Substitutions in a nanobody against a Streptomyces STAS domain-containing protein

A phenylalanine on a loop was the landmark of this site on the target, a STAS domain-containing protein from Streptomyces. Around it lay acidic loop residues and helices bearing arginines and a hydrophobic patch.

Target: MLVRMYSQQRHCEGGTGVSASAQWGSVWVMELCGELDLAFIDRVERATADVLRLFPGPLVYDLRHLGFADSLLVNHLLATRRQRPVGLIGTNRYVDRMLEVTGTAAVLPTFASPEAAEAGLTRAR

Starting nanobody: QLQLVESGGGLVQAGGSMRLSCAASRNIDDDLVGWHRQAPGKQRELVAKIFEDDTRYADSVKGRFTISRDNTKNTVYLQMNSLKVEDTAVYYCAADDMLTLKTYWGQGTQVTVSS

This is the structural model for those sequences.
């Protein structure tokens, strides 16, 4: 019953920022991990820019291993959305509240898995 | 428009304690609020964040610093124990406004830890 109060620190063995980045079918999935700071968002922005040059399809950000998000991340997601469809995997209390308050959930849909994100962002082709 | 005012800084001996306060000009129950610090010649770095009942800390302060809030006073606190000389910095309160997606910063309060 104390799981939320004892927020477990995730070990980001691959480092802070983007811990994994790979194509998943017709979408590209980037896993975010670690503590958010100013250097974190720079790493996410650079990784996103690399993917945008290499891959023409939708981007998916996996938030399941991220502690806090903040306005810098949300602004980045919205800016990226202007270029490509963007989806999220998992929930984050801050992101969920921000999407609710701003009414932007439809443009940044959340999915339970990479499979669900691919299906939701890419319909029959 | 959100205004944040820090207080509580000053001079303290190493090993001592100090509590910083961040008073907000409006209700911040739904905002992500945090403390950052900037030592001379260094980049501003995160110290602690609080959102609802979730808290996070930089590794360098974990176990020594505690962030908390009193929503009835629109105030967030940073309790700093076992202070070290390397904790010397200007400490800034920051809040992410959910409606504007902007981060609002206070003016900062100086904390100086002497050996």
């Amino acid at each position: 019953m104390l799981v939320r109060m004892y927020s477990q620190q995730r070990h980001c063995e691959g480092g802070t920022g983007v811990s994994a980045s790979a194509q998943w079918g017709s979408v590209w999935v980037m896993e975010l991990c670690g503590e958010l700071d100013l250097a974190f968002i720079d790493r996410v922005e650079r990784a996103t820019a690399d993917v945008l040059r290499l891959f023409p399809g939708p981007l998916v950000y996996d938030l399941r291993h991220l502690g806090f998000a903040d306005s810098l991340l949300v602004n980045h997601l919205l800016a990226t959305r202007r270029q490509r469809p963007v989806g999220l995997i998992g929930t984050n209390r801050y992101v969920d509240r921000m999407l609710e308050v701003t009414g932007t959930a439809a443009v940044l849909p959340t999915f339970a898995s990479p499979e669900a994100a691919e299906a939701g962002l890419t319909r029959a082709r | 428009q959100l205004q944040l005012v820090e207080s509580g800084g000053g001079l303290v001996q190493a090993g001592g304690s100090m509590r910083l306060s961040c008073a907000a000009s409006r209700n911040i129950d739904d905002d992500l609020v945090g403390w950052h610090r900037q030592a001379p010649g260094k980049q501003r770095e995160l110290v602690a964040k609080i959102f609802e009942d979730d808290t996070r800390y930089a590794d360098s302060v974990k176990g020594r610093f505690t962030i908390s809030r009193d929503n009835t006073k629109n105030t967030v606190y940073l309790q700093m124990n076992s202070l070290k000389v390397e904790d010397t910095a200007v400490y800034y309160c920051a809040a992410d406004d959910m409606l504007t997606l902007k981060t609002y910063w206070g003016q900062g309060t100086q904390v100086t830890v002497s050996s």

Every verdict on binding here came from scoring the interface of a predicted structure, so neither structures nor outcomes were measured. Numbering is sequential along each chain and follows no antibody scheme.

At the start, the binder's Leu32 in CDR1 and much of its CDR2 gathered around that landmark, target Phe68, while CDR3 lay against the helices. Each variant was made from the best design so far, called the template, and compared with it.

1. With L101M, computed binding went up. In CDR3, Leu101 had rested against target Val74, Met98 and Thr102, with a backbone hydrogen bond to Asn75. Methionine kept that packing, added packing against target Asn75 and made its backbone bond to Ser71 instead. Its longer, flexible side chain probably fitted the helical patch better than branched leucine. Elsewhere, binder Arg44 met target Leu38, and binder Asp96 settled against target Asp70. This became the template.

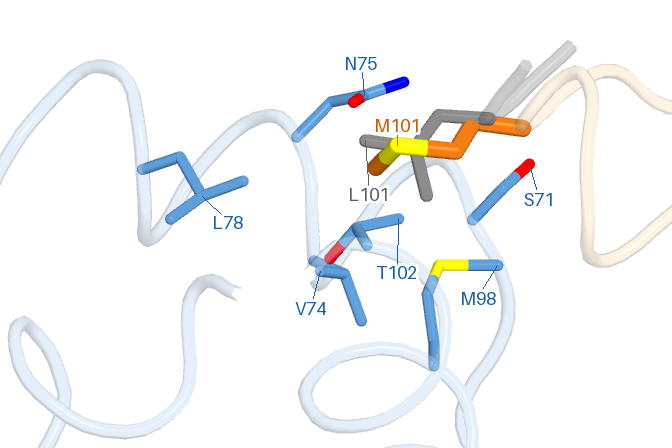
L101M beside target Val74, Asn75, Met98 and Thr102, with the old side chain gray, the new one orange and target residues blue. Dashes in these pictures mark polar contacts in a single prediction; the text follows the consensus of the predictions, so the two can differ.

2. D54E, R56S and T103L together were computed to be favorable. In CDR2, Glu54 kept the contact with target Phe68 and the salt bridge to Arg93, and also lay along that arginine, plausibly thanks to its extra methylene. Ser56 still touched target Phe68 but gave up Gly67 and the salt bridge to Glu35. Binder position 103 only grazed target Ser71 either way. Binder Lys49 gained a hydrogen bond to the backbone of target Leu36, while the Leu38 contact disappeared. No substitution could be credited alone, and all three were carried forward.

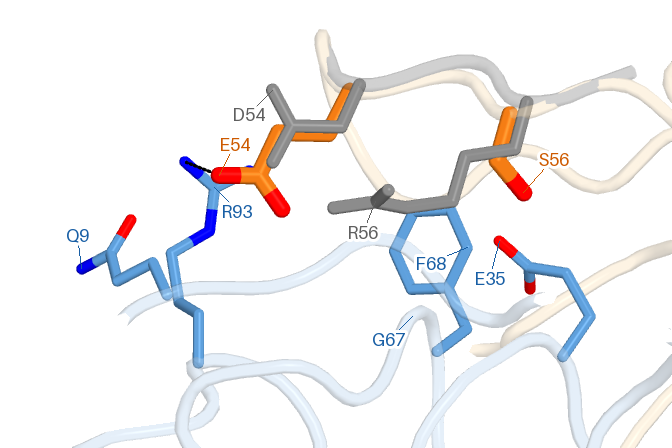
R56S and D54E near target Glu35, Phe68 and Arg93.

3. The variant with K49M, E54I, D96K and K102Q was far inferior by the score. It yielded no reliable pose, leaving only the old contacts to interpret. Binder Lys49 and Glu54 had formed salt bridges with target Asp70 and Arg93, respectively, which hydrophobic replacements cannot do. In CDR3, Asp96 had hydrogen-bonded to target Ser71 and Tyr94, whereas Lys102 was peripheral. The template stayed.

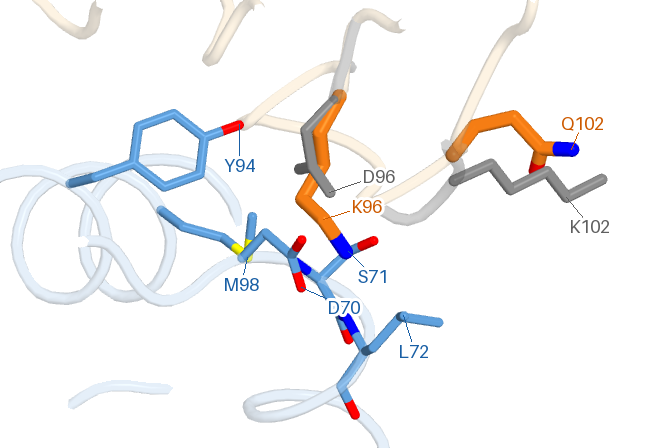
D96K and K102Q laid onto the template's pose, near target Asp70, Ser71 and Tyr94.

4. D31Y, F51Y, S56R and L99V raised computed binding. The restored Arg56 recovered its salt bridge to target Glu35. Tyr51 kept a ring against target Phe68 and Tyr94, although both it and binder Glu54 stopped packing against target Arg93. Tyr31 found no steady partner, and the shorter Val99 only brushed target Val101 and Thr102. Binder Met101 now reached target Leu78 as well. The recovered charge pair was a plausible contributor, but was not tested alone. All four substitutions entered the template.

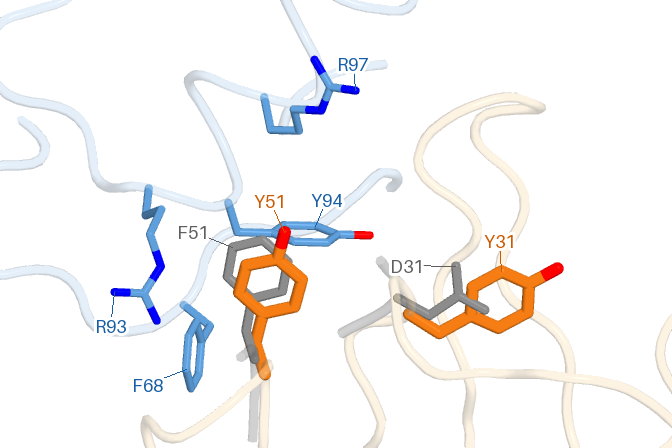
F51Y and D31Y with target Phe68, Arg93, Tyr94 and Arg97.

5. Computed binding fell sharply with L32F, Y51E, Y57R and D97F, and the nanobody could not be placed with confidence. Binder Leu32 and Tyr51 had both leaned on target Phe68 and Tyr94. A bulky ring at 32 may have crowded this spot, and a carboxylate at 51 would be a poor partner for aromatic faces. Binder Tyr57 and Asp97 had made little contact. The variant was dropped.

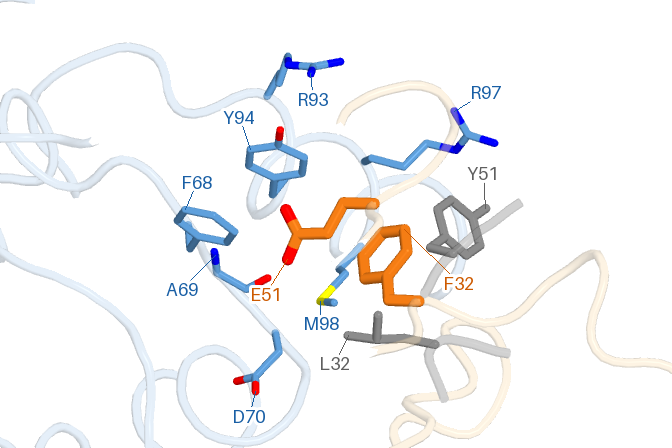
L32F and Y51E near target Phe68, Asp70 and Tyr94.

6. Y51F, M98I and L103K were computed to be strongly unfavorable. The binder's Met98 had spanned target Tyr94, Arg97, Met98 and Val101, but isoleucine reached only Arg97 and Met98. Phe51 kept target Tyr94 and lost Phe68. Lys103 traded the leucine's contact with target Leu72 for a salt bridge to Asp70. That new charge pair apparently could not make up for thinner packing, and the template was unchanged.

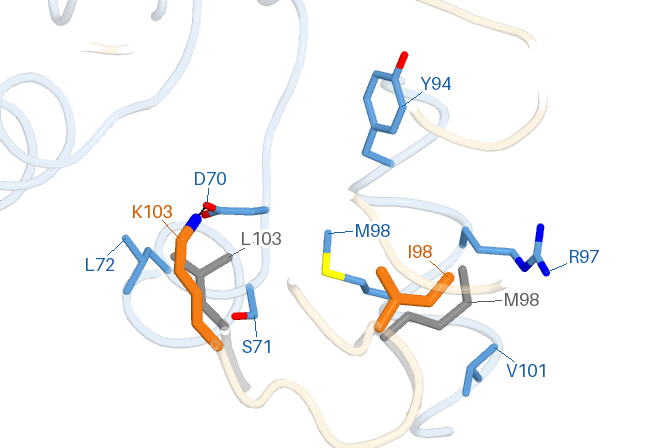
M98I and L103K with target Asp70, Leu72, Tyr94 and Val101.

7. Combining D53Y, R56N and D96S sent computed binding far down, with no dependable pose. The first two substitutions removed the charges that had paired with target Arg93 and Glu35. Serine at binder position 96 can hydrogen-bond, but one short hydroxyl was unlikely to replace a carboxylate engaging both target Ser71 and Tyr94. None was kept.

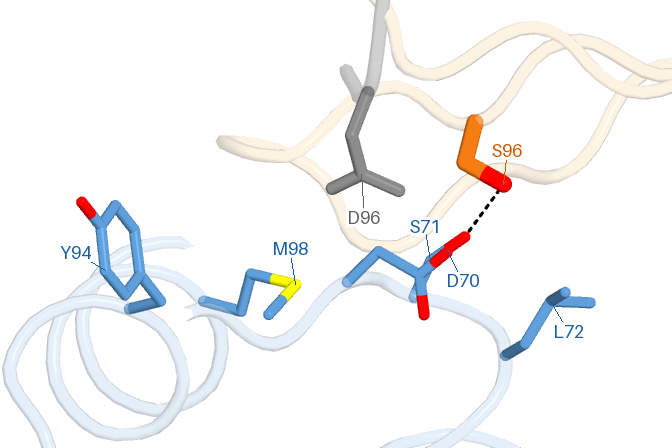
D96S beside target Asp70, Ser71 and Tyr94.

8. L32V, V99A and K102P made a much inferior variant by the score. Leu32 had touched target Phe68, Asp70 and Tyr94, while the shorter valine reached only Phe68. Binder positions 99 and 102 remained marginal. Despite some new contacts elsewhere, binder Asp96 lost its hydrogen bonds to target Tyr94, and binder Lys49 its bond to target Leu36. Either the smaller residue at 32 or a proline constraining CDR3 could have loosened this network. The template was retained.

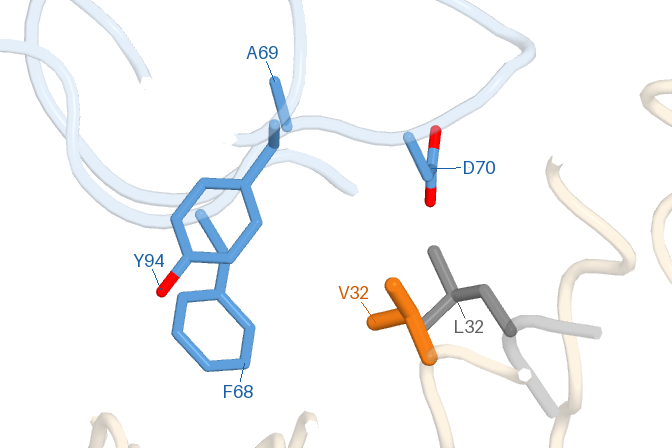
L32V with target Phe68, Asp70 and Tyr94.

9. The set L32V, E54L, M98K and L103Y was computed to be highly unfavorable and was discarded. No trustworthy complex emerged. Besides shortening binder Leu32 again, it removed a salt bridge to target Arg93 and put a lysine where methionine had lain among hydrophobic groups and target Arg97, a likely mismatch. Tyrosine also added bulk where binder Leu103 had met target Leu72.

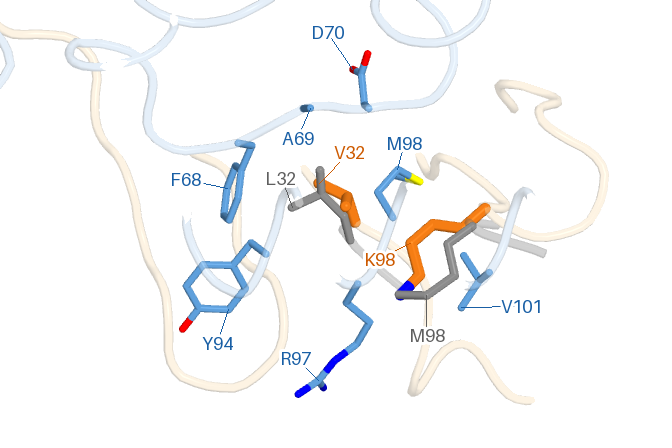
M98K and L32V near target Phe68, Tyr94, Arg97 and Val101.

10. With L32Y, M98E and M101L, computed binding dropped steeply, and the pose was uncertain. Glutamate at binder position 98 might in principle pair with target Arg97, but most of the methionine's neighbors had offered nonpolar surface. The variant also enlarged binder residue 32 and reversed the first substitution, so the cause could not be narrowed down. It was set aside.

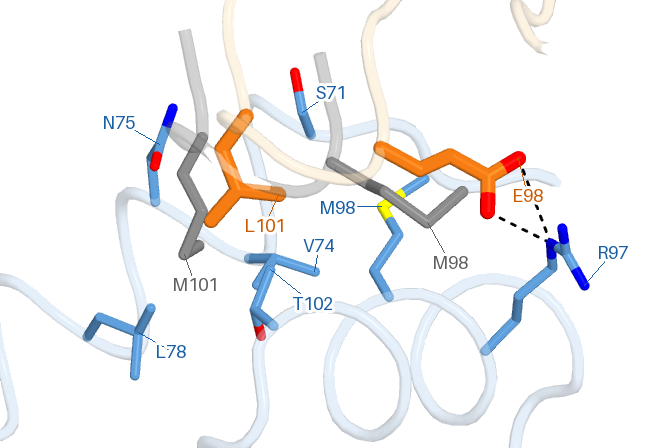
M101L and M98E with target Val74, Leu78, Arg97 and Met98.

11. L32E, D96P and M101G proved far inferior by the score, leaving no credible pose and the same template. Glu32 would have brought negative charge near target Asp70. Proline removed the carboxylate that had bonded to target Ser71 and Tyr94, and glycine left no side chain to cover the patch around target Val74. Any of these could have been costly.

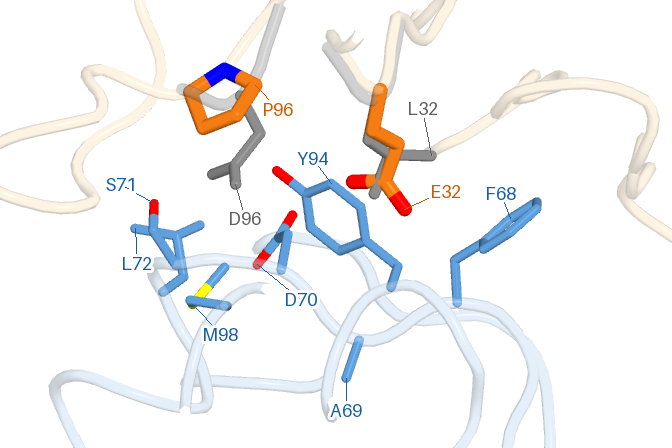
L32E and D96P laid onto the template's pose, near target Phe68, Asp70, Ser71 and Tyr94.

12. D96L alone drove computed binding far down, and the binder no longer had a well-defined placement. Asp96 had sat close to target Asp70, a like-charge pairing that could look like a flaw. However, it had also hydrogen-bonded to target Tyr94 and to both the side chain and backbone of Ser71. Leucine has a similar shape without the polar atoms, suggesting that these bonds outweighed any repulsion. Aspartate stayed.

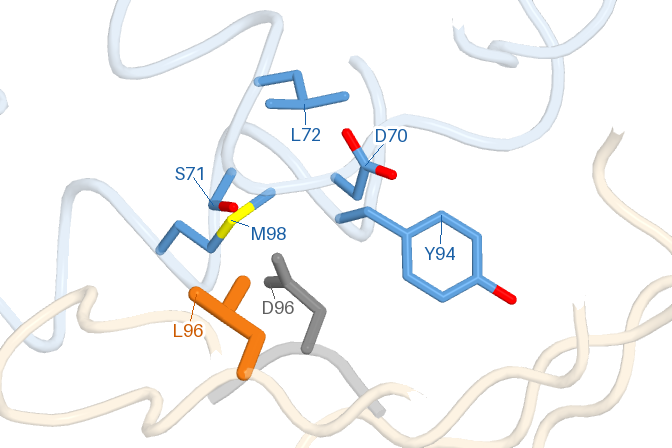
D96L beside target Asp70, Ser71 and Tyr94.

13. K49A, I50F, Y51H and E54D, all in CDR2, were computed to be very unfavorable. Ala49 still touched target Phe68 but lost the salt bridge to Asp70 and the hydrogen bond to Leu36. His51 lay against target Arg97 instead of Phe68 and Tyr94. Asp54 held target Arg93 but left Phe68, and binder Phe50 made no lasting contact. New contacts with target Asp37, along with lost bonds from binder Asp96 to target Tyr94, suggested that the nanobody had shifted. The template stood.

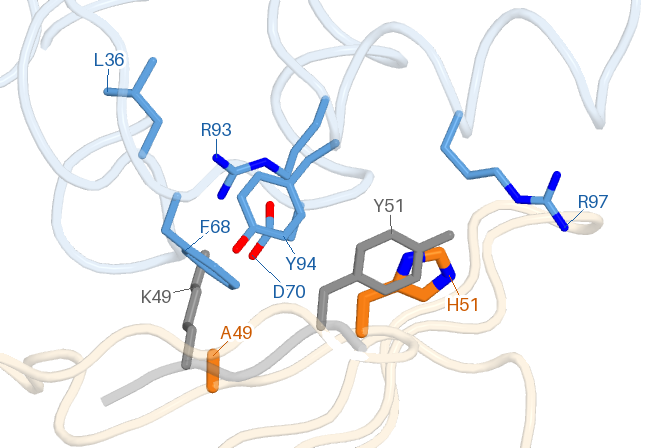
Y51H and K49A with target Leu36, Phe68, Asp70, Tyr94 and Arg97.

14. For L32E, D96L, M98F and M101I, computed binding went down heavily, and no pose was convincing. D96L had done as much by itself, so this rejected variant said little about whether the target's helices could accept phenylalanine or isoleucine in place of the binder's methionines.

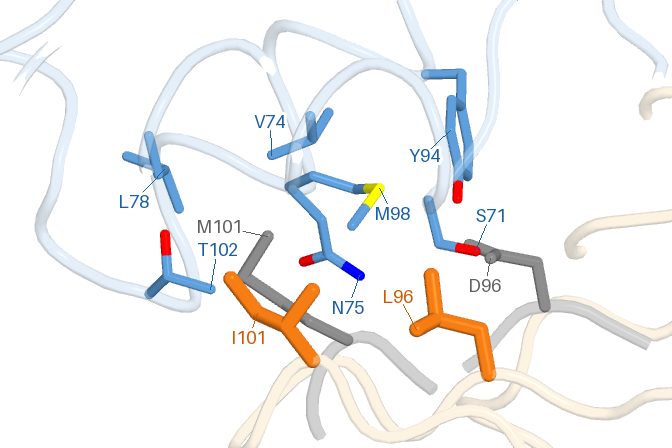
M101I and D96L near target Ser71, Val74, Asn75 and Tyr94.

15. R56K, D96F and M101T were greatly inferior by the score and were not adopted. The prediction gave no firm arrangement. Lysine preserved the charge that had faced target Glu35, but phenylalanine could not supply the side-chain hydrogen bonds of binder Asp96, a likely cause. Threonine also offered the target's hydrophobic patch less reach than methionine.

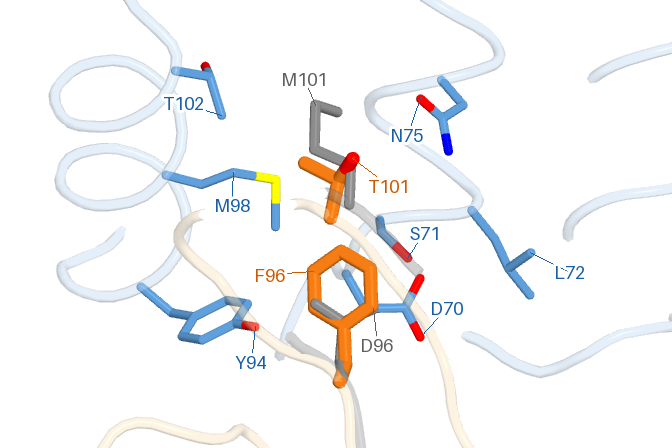
D96F and M101T laid onto the template's pose, near target Ser71, Asn75 and Tyr94.

16. Y31D, Y51F, M101L and L103I lowered computed binding by a wide margin. Leu101 lost target Val74 and Leu78 while picking up Ser71. Phe51 kept its aromatic partners and added target Arg97, Ile103 stayed on target Leu72, and binder residue 31 remained out of steady contact. The loss at 101 agreed with the first variant, although these modest changes did not fully explain so large a drop. The template was kept.

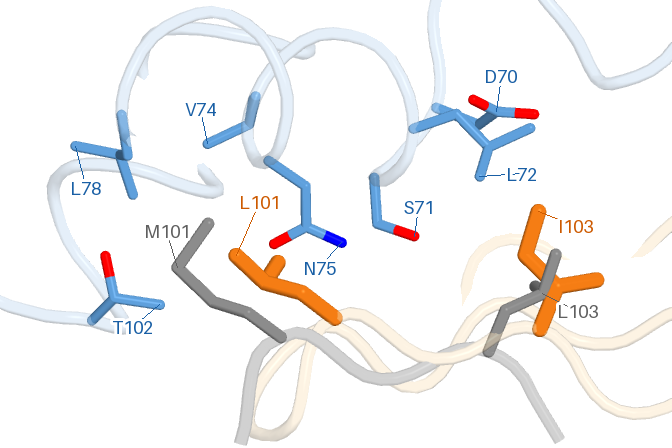
M101L and L103I with target Leu72, Val74, Asn75 and Leu78.

17. The combination of K49W, E54M and M101V was computed to be severely unfavorable and was dropped. Trp49 and Met54 both touched target Phe68, but the salt bridges to Asp70 and Arg93 and the bond to Leu36 were gone. Val101 contacted target Ser71, Val74 and Asn75 but fell short of Leu78, Met98 and Thr102. Lost charge pairing and shorter reach may both have mattered.

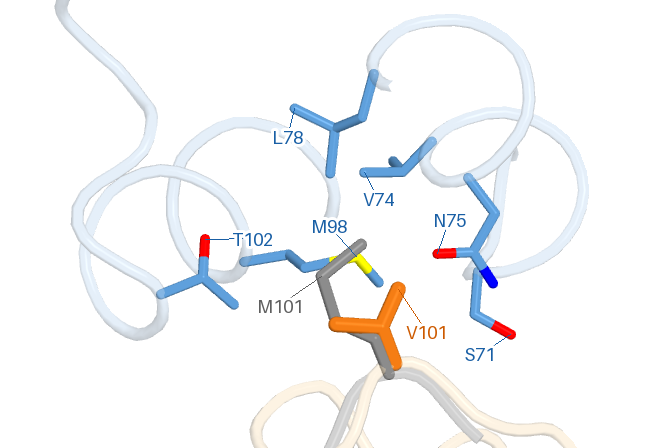
M101V near target Val74, Leu78, Met98 and Thr102.

18. L32Y, Y51T, E54D and Y57L gave a variant far inferior by the score, without a reliable pose. Enlarging binder residue 32 while removing the ring at 51 probably spoiled the fit around target Phe68 and Tyr94. Binder residue 54 kept its charge, and Tyr57 had hardly reached the target. Nothing was carried forward.

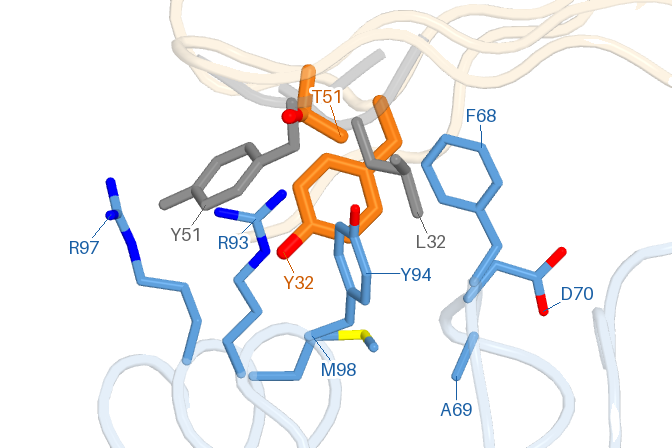
L32Y and Y51T with target Phe68, Asp70 and Tyr94.

The best design overall was variant 4: QLQLVESGGGLVQAGGSMRLSCAASRNIDDYLVGWHRQAPGKQRELVAKIYEDETRYADSVKGRFTISRDNTKNTVYLQMNSLKVEDTAVYYCAADDMVTMKLYWGQGTQVTVSS

It differed from the start by D31Y, F51Y, D54E, L99V, L101M and T103L. Its computed binding was far better, and its predicted interface was moderately confident.

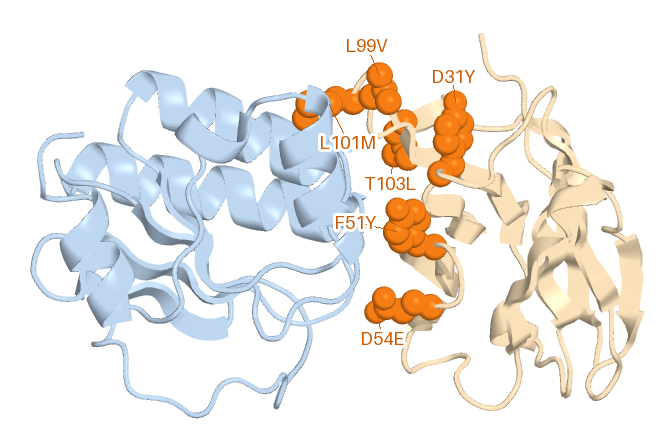
The final complex, with the target pale blue, the binder pale orange and side chains that differ from the start as orange spheres.

For this target, the predictions favored a binder that covered Phe68 and Tyr94 with a medium-sized leucine at 32 and a tyrosine or similar ring at 51. Around these they favored complementary charges: binder Lys49 for target Asp70, binder Arg56 for target Glu35, and acids at binder positions 52 to 54 for target Arg93. In CDR3, they favored Asp96 for hydrogen bonds to target Ser71 and Tyr94, and long, flexible methionines at 98 and 101 against the helices.

Only binder positions 96 and 101 were tested singly, so the other preferences were less certain. The predictions argued against replacing Asp96 merely because it sat near another acid, shortening or charging the methionines, resizing Leu32, and trading the CDR2 salt bridges for hydrophobic side chains.